Side-chain changes in a minibinder against baseplate hub assembly protein gp28

A phenylalanine on a helix of the target, baseplate hub assembly protein gp28, meets the first residues of a 63-residue minibinder. All structures and binding effects described here come from computer prediction, and none from experiment.

Target sequence: MNLNLILPLKKVVLPISNKEVSIPKMGLKHYNILKDVKGPDENLKLLIDSICPNLSPAEVDFVSIHLLEFNGKIKSRKEIDGYTYDINDVYVCQRLEFQYQGNTFYFRPPGKFEQFLTVSDMLSKCLLRVNDEVKEINFLEMPAFVLKWANDIFTTLAIPGPNGPITGIGNIIGLFE

Starting binder: MSRRLQFAIFKTAYLLFPGQMSRKEKERIIREVRRFVEYFREEGFEDYARAAQRFLEKLEAEQ

Folding the sequences together gives this model.
């Protein structure tokens, strides 16, 4: 008998790919992922891949939030100062396209576990093209507002809040604790 | 650069697998969370610093 057929599942629709994935209750097979005691980033990657491979970085974060909620590690709804947050209102807020001086800069998402030395290093490595051309850009020579581009590229998820969106998977987890 | 993301990953992994980590892995996580608390305080991310400190206290109490 397949253990996944016994364990409860929650179906969610991924926001970017529109694929349906099944969020599991954690079972013995999932706990065996930690048997060899790898780093937490590697263990989370292995777990997420076992649920659905080839997710975008934002989709990894989306699945992670719903995995936490479905396993009772965070709440589904939370009232704070008169405002009610619902985990089902989490959305992908990541921006990967930006305009400057009549040009459009297209970026790939940074890898979930990819390391960068500086903001300029990150922008350079993630840049796909400017308009229709592959170009090298020296982001050190651009205005300081490119720091906002970097932040928007790194920020994957948001949830509506009383004073505008609350962004970042860590902040969102904190709301529902 | 992405310390906020690294903290979220560590916390997510711990919440999912709290009973499966060895003593050495828990000690390693505690060291990393202490570094996150220090980093968030130095950088002025007070909400993250408080969340990391709360998480650290929980981890230390469970030893």
């Amino acid at each position: 008998m397949n253990l996944n057929l016994i364990l409860p599942l929650k179906k969610v629709v991924l926001p970017i790919s529109n694929k349906e994935v099944s969020i599991p209750k954690m079972g013995l097979k999932h706990y065996n992922i930690l048997k060899d005691v790898k780093g937490p980033d590697e263990n989370l990657k292995l777990l997420i891949d076992s649920i659905c491979p080839n997710l975008s970085p934002a989709e990894v974060d989306f699945v992670s939030i719903h995995l936490l909620e479905f396993n009772g590690k965070i709440k589904s709804r939370k009232e704070i100062d008169g405002y009610t947050y619902d985990i089902n209102d989490v959305y992908v807020c990541q921006r990967l396209e930006f305009q400057y001086q009549g040009n459009t800069f297209y970026f790939r998402p940074p890898g979930k576990f990819e390391q960068f030395l500086t903001v300029s290093d990150m922008l350079s490595k993630c840049l796909l093209r400017v308009n229709d051309e592959v170009k090298e850009i020296n982001f050190l020579e651009m205005p300081a507002f490119v720091l906002k581009w970097a932040n928007d590229i790194f920020t994957t998820l948001a949830i509506p809040g009383p004073n505008g969106p609350i962004t970042g998977i860590g902040n969102i987890i904190g709301l529902f604790e | 650069m992405s310390r906020r993301l690294q903290f979220a990953i560590f916390k997510t992994a711990y919440l999912l697998f709290p009973g499966q980590m060895s003593r050495k892995e828990k000690e390693r996580i505690i060291r990393e969370v202490r570094r996150f608390v220090e980093y968030f305080r130095e950088e002025g991310f007070e909400d993250y610093a408080r969340a990391a400190q709360r998480f650290l206290e929980k981890l230390e109490a469970e030893q």

The binder's first helix runs from that residue, target Phe154, past target Pro40, Leu44 and Leu68, while its third helix reaches target Asn171. Each variant mutates the incumbent, the best binder so far.

Variant 1. Carrying isoleucine in place of Leu5 and leucine in place of Lys11, the binder is predicted to attach more firmly. On the first helix, position 5 moves from target Lys112 to Phe154, and position 11 trades a salt bridge with target Glu177 for nonpolar contact with Ile173. Either mutation could be responsible, and both are kept.

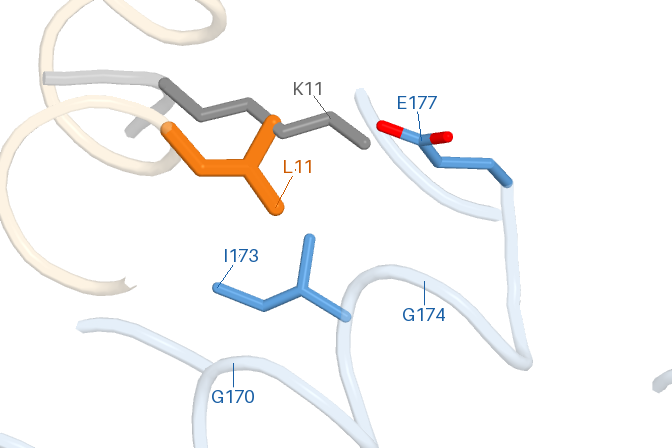
Leucine (orange) in place of Lys11 (gray), with target Ile173 and Glu177 among the residues in blue. These views use one predicted model apiece and draw its polar contacts as dashes; the text follows the consensus of the predictions, so the two can differ.

Variant 2. Predicted affinity with methionine in place of Arg4 and phenylalanine in place of Ile5 improves. Met4 lies against target Asn151 and Phe154, where arginine offered a hydrogen bond to Asn151. The broad Phe5 ring retains target Phe154 and adds Pro57, Pro110, Gly111, Lys112 and Thr156, apparently filling a pocket. Both mutations carry forward.

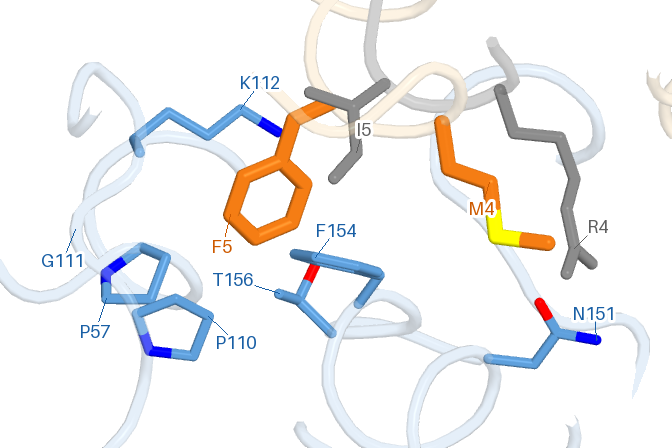
Methionine in place of Arg4 and phenylalanine in place of Ile5, with target Pro57, Pro110, Asn151 and Phe154.

Variant 3. Our model estimates that glutamine in place of Leu11, methionine in place of Gln20 and leucine in place of Arg54 together diminish binding. Gln11 still meets target Ile173, loop residue Met20 adds target Leu34 to Tyr31, and position 54 loses a faint contact with target Gly174. These contacts do not clearly explain the decline. The incumbent stays.

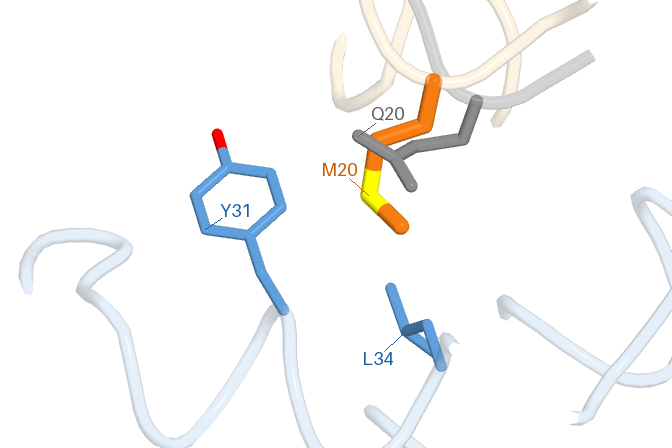
Methionine in place of Gln20, with target Tyr31 and Leu34.

Variant 4. For arginine in place of Met4, computed affinity declines from the incumbent's. The hydrogen bond to target Asn151 returns, but packing against Phe154 goes, and binder Phe5 loses target Pro57 and Thr156. Nonpolar contact seems worth more here than the hydrogen bond, and Met4 remains.

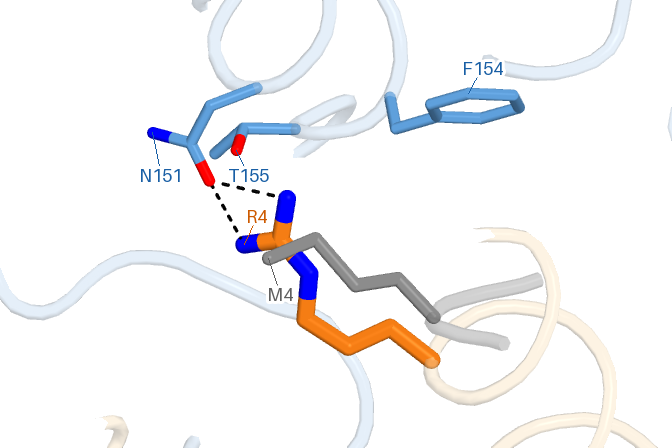
Arginine in place of Met4, with target Asn151, Phe154 and Thr155.

Variant 5. What glutamine in place of Met1, isoleucine in place of Thr12, tyrosine in place of Ala13 and glutamate in place of Gly19 do, basically, is boost predicted binding. The more hydrophobic Ile12 adds target Ser64 and Ile169 to Leu44, while Tyr13 keeps target Pro40 and reaches far enough to hydrogen-bond with Asn43. Position 1 loses a backbone hydrogen bond to target Phe116, and position 19 makes no lasting contact either way. Positions 12 and 13 are plausible contributors, though neither is isolated. All four mutations are kept.

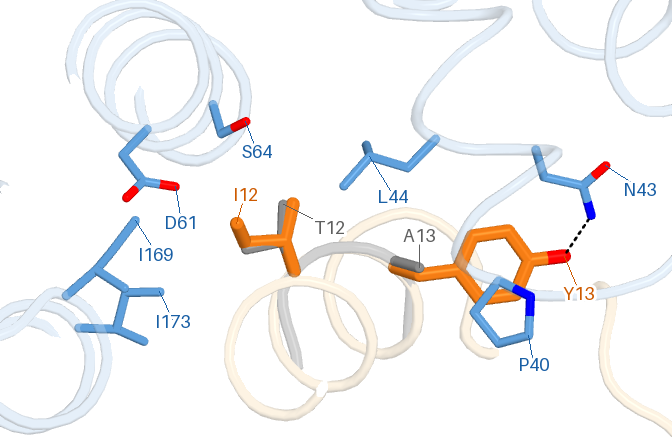
Isoleucine in place of Thr12 and tyrosine in place of Ala13, with target Pro40, Asn43, Leu44, Ser64 and Ile169.

Variant 6. Carrying alanine in place of Leu16 and glycine in place of Ala51, the binder is expected to attach far less firmly. Position 16 gives up close contact with target Leu67 and Leu68, as does position 51 with target Gly170. The shorter residues probably leave gaps, and glycine may also loosen the third helix. Neither is kept.

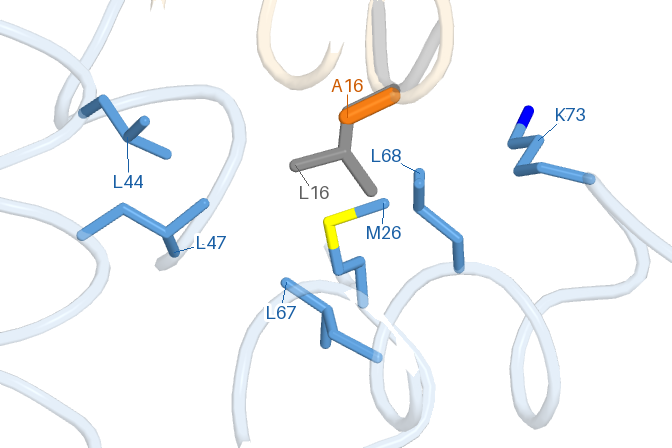
Alanine in place of Leu16, with target Met26, Leu67, Leu68 and Lys73.

Variant 7. Modelled affinity with serine in place of Met4 falls sharply. Serine only grazes target Phe154 and no longer rests on Asn151. Since long, charged arginine also does poorly, this position appears to need both reach and nonpolar character. Met4 stays.

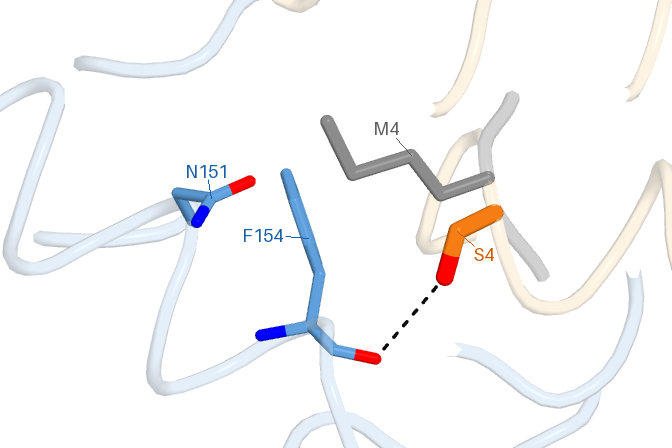
Serine in place of Met4, with target Asn151 and Phe154.

Variant 8. Our model estimates that methionine in place of Gln1, with serine in place of Met4, greatly diminishes binding. Position 1 touches the target only lightly before and after. Ser4 loses hold of target Asn151 and Phe154, and binder Ser2 and Phe5 also shed contacts. Met1 does not rescue the serine, and both are dropped.

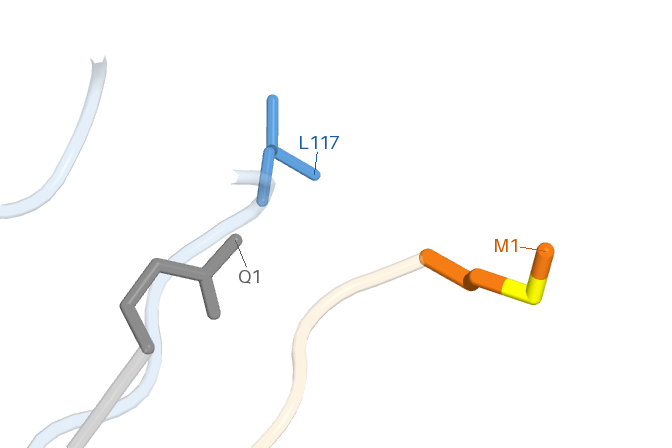
Methionine in place of Gln1 near target Leu117, with the old binder laid onto the new pose.

Variant 9. For arginine in place of Phe10, computed affinity improves on the incumbent's. Arginine preserves the contact with target Pro40 and adds a salt bridge to Asp41. A hydrocarbon stem ending in a positive charge likely suits a proline beside an acid. Arg10 carries forward.

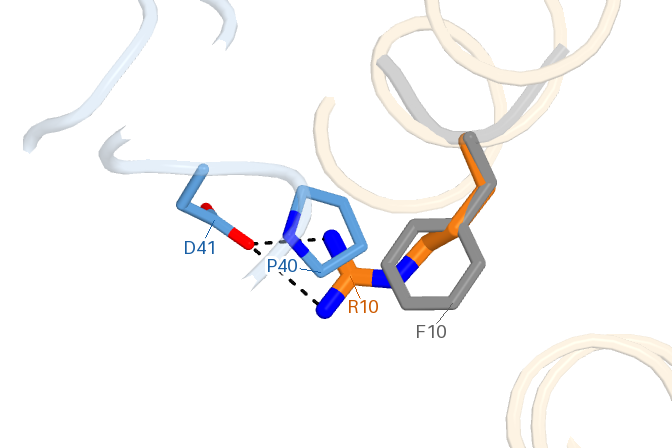
Arginine in place of Phe10, with target Pro40 and Asp41.

Variant 10. What arginine in place of Met4 and glutamate in place of Asp47 do is greatly reduce predicted binding. Arg4 again exchanges packing for a hydrogen bond to target Asn151, and binder Phe5 loses target Pro57 and Pro110. Either acid at position 47 merely brushes target Asn171. The incumbent stands.

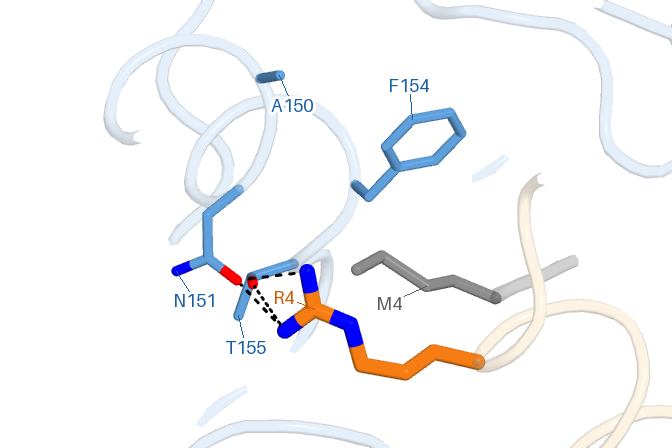
Arginine in place of Met4, with target Ala150, Asn151, Phe154 and Thr155.

Variant 11. Carrying methionine in place of Gln1, arginine in place of Met4, leucine in place of Phe5 and threonine in place of Ile12, the binder is predicted to attach far less firmly. Backbone hydrogen bonds to target Phe116 and Leu117, which Gln1 makes in the current incumbent, disappear. Leu5 meets target Val60 instead of the ring's pocket, and Thr12 swaps target Ile169 for Leu68. A salt bridge from Arg4 to target Asp61 evidently cannot compensate, and the set is discarded.

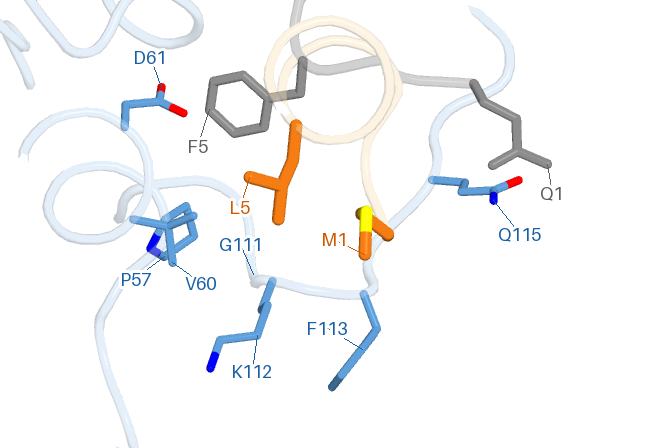
Leucine in place of Phe5 and methionine in place of Gln1, with target Pro57, Val60, Lys112 and Phe113.

Variant 12. Predicted affinity with leucine in place of Phe5, asparagine in place of Arg10 and valine in place of Ile12 drops steeply. Leu5 retains only target Phe154, Asn10 loses the salt bridge to target Asp41, and Val12 falls short of target Ile169. Each smaller side chain may share in the loss, and none is adopted.

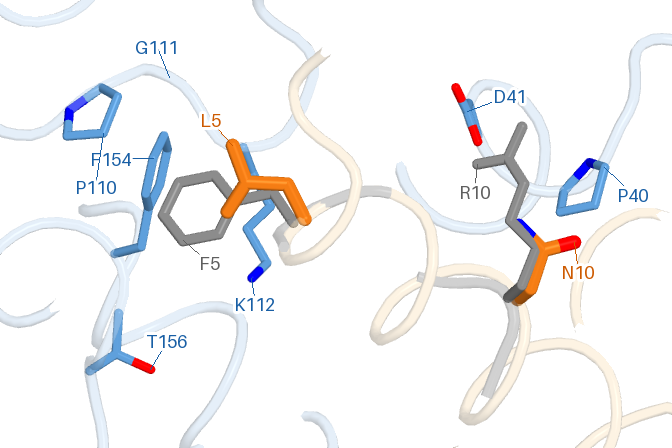
Leucine in place of Phe5 and asparagine in place of Arg10, with target Pro40, Asp41 and Phe154.

Variant 13. Our model estimates that methionine in place of Gln1 and arginine in place of Met4 diminish binding. Met1 trades backbone hydrogen bonds for packing along target Leu117, Thr118 and Val119. Arg4 holds target Asn151 but not Phe154, and binder Phe5 again loses part of its pocket, suggesting that Met4 helps seat the ring. The incumbent remains.

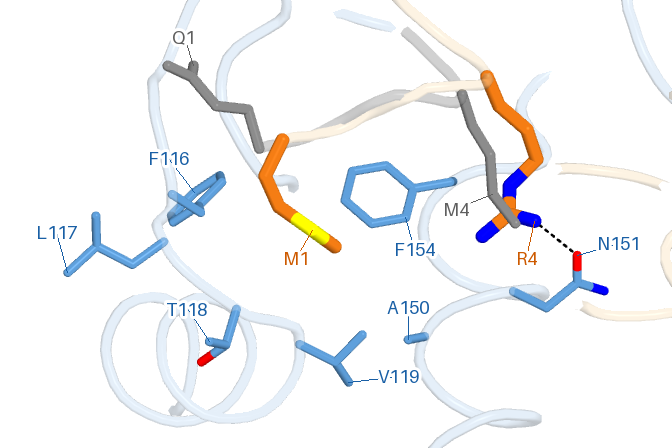
Methionine in place of Gln1 and arginine in place of Met4, with target Phe116, Leu117, Asn151 and Phe154.

Variant 14. For threonine in place of Ala51, computed affinity declines. Threonine gains a hydrogen bond to target Asn171 but gives up alanine's fit against target Gly170. Its branched side chain may be too bulky there, or less comfortable in a helix. Ala51 stays.

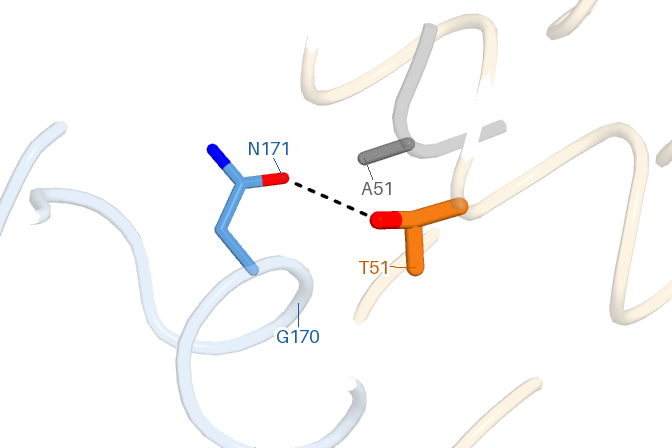
Threonine in place of Ala51, with target Gly170 and Asn171.

Variant 15. Taken together, leucine in place of Phe5, asparagine in place of Leu11, alanine in place of Tyr13 and leucine in place of Ile29 sharply reduce predicted binding. Leu5 keeps only target Phe154, Asn11 just skims target Ile173, and Ala13 loses the hydrogen bond to target Asn43. On the second helix, position 29 lets go of target Pro40. The costs cannot be separated, and all four are dropped.

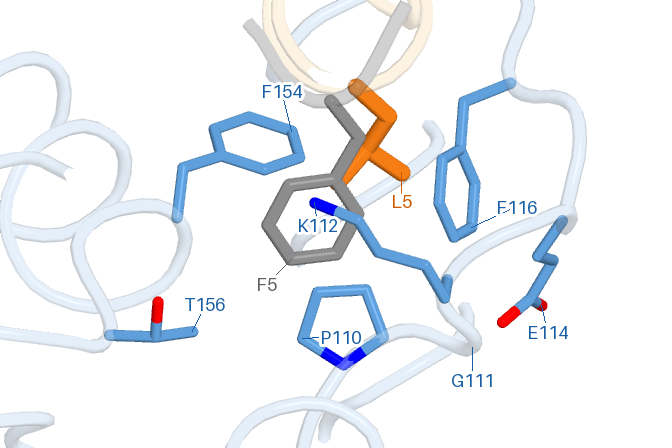
Leucine in place of Phe5, with target Pro110, Lys112, Phe154 and Thr156.

Variant 16. Carrying methionine in place of Gln1, asparagine in place of Arg10 and arginine in place of Leu11, the binder is expected to attach much less firmly. Position 1 loses its backbone hydrogen bonds, and position 10 its bridge to target Asp41. Arg11 keeps target Ile173 and, like binder Lys58, pairs with target Glu177, but the new salt bridges apparently do not offset the losses. Nothing carries forward.

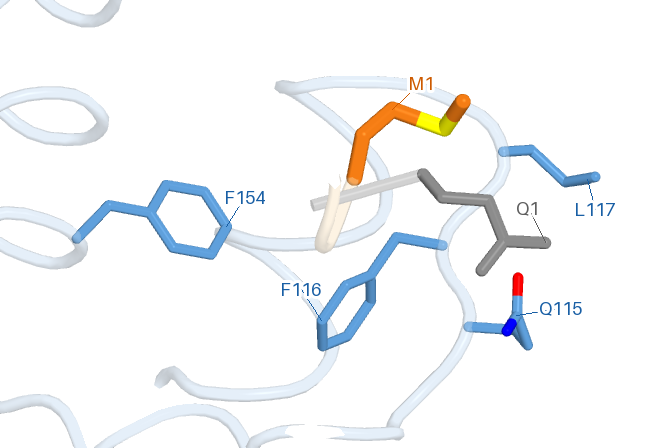
Methionine in place of Gln1, with target Gln115, Phe116 and Leu117.

Variant 17. Modelled affinity with tyrosine in place of Gln1, leucine in place of Ile9 and threonine in place of Asp47 is greatly reduced. Tyr1 keeps the backbone bond to target Phe116 but not Leu117. Leu9, branching differently from isoleucine, loses target Pro40 and Asp41, while position 47 still only grazes target Asn171. These modest changes do not fully explain so large a fall. The incumbent holds.

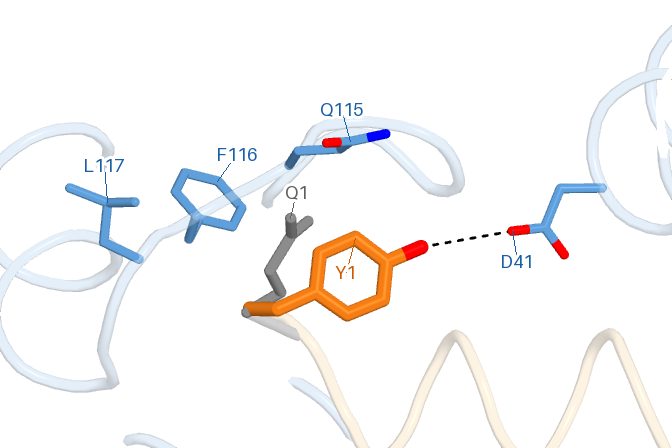
Tyrosine in place of Gln1, with target Gln115, Phe116 and Leu117.

Variant 18. Our model estimates that glutamate in place of Asp47 leaves binding about the same. The longer acid turns a glancing contact with target Asn171 into a hydrogen bond, perhaps offset by the cost of fixing a flexible side chain. The mutation is not adopted.

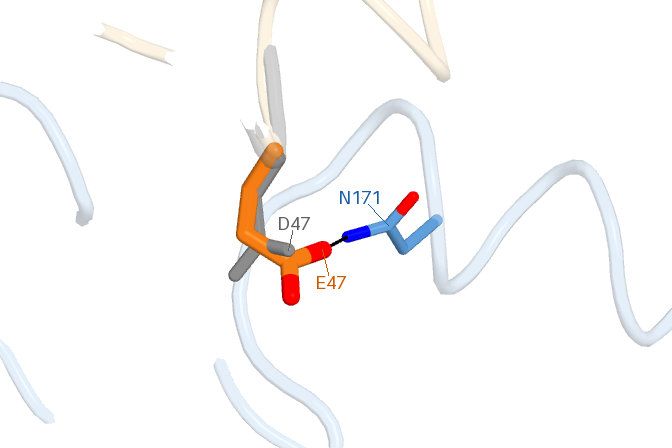
Glutamate in place of Asp47, with target Asn171.

Variant 19. For tyrosine in place of Met21, serine in place of Asp47 and valine in place of Tyr48, computed affinity improves on the incumbent's. Ser47 makes backbone and side-chain hydrogen bonds with target Asn171, which binder Ala51 now also meets. Val48 gives up tyrosine's bonds to target Phe154 and Thr155, and loop residue Tyr21 newly brushes target Pro40. Smaller residues may let the third helix settle closer, though no mutation is isolated. All three are kept.

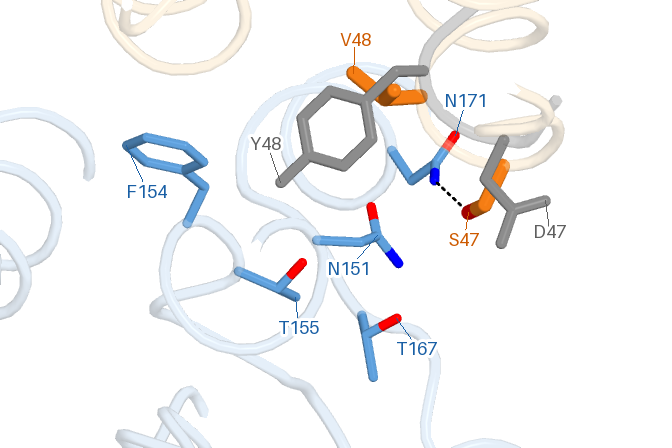
Serine in place of Asp47 and valine in place of Tyr48, with target Phe154, Thr155 and Asn171.

Variant 19 is the best design overall, with far better predicted binding than the starting binder.

Final binder: QSRMFQFAIRLIYYLLFPEQYSRKEKERIIREVRRFVEYFREEGFESVARAAQRFLEKLEAEQ

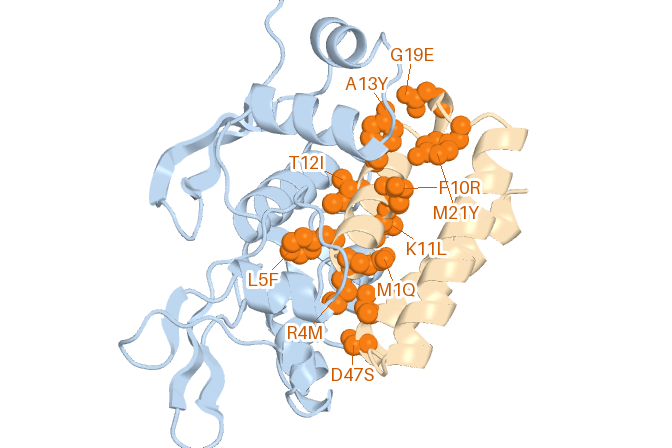
The final complex, with the target pale blue, the binder pale orange and side chains that differ from the start as orange spheres.

The predictions favor an interface carried mainly by the binder's first helix. Position 4 does best with long, nonpolar methionine against target Asn151 and Phe154, and position 10 with arginine beside target Pro40 and Asp41; single mutations support both. Combined mutations point to an aromatic ring at position 5, in the pocket around target Pro110 and Phe154, and to hydrophobic Ile9, Leu11, Ile12 and Leu16 over target Leu44, Leu67, Leu68, Ile169 and Ile173. Binder Phe17, never varied, covers a further patch around target Tyr31.

Around this core, the favored design has hydrogen bonds from the Gln1 backbone to target Phe116, from Tyr13 to target Asn43 and from Ser47 to target Asn171, with small Ala51 against target Gly170. The predictions disfavor arginine or serine at position 4, threonine at position 51, and combinations that shrink the first helix's contact residues. They also caution against giving up close packing merely to gain a hydrogen bond or salt bridge.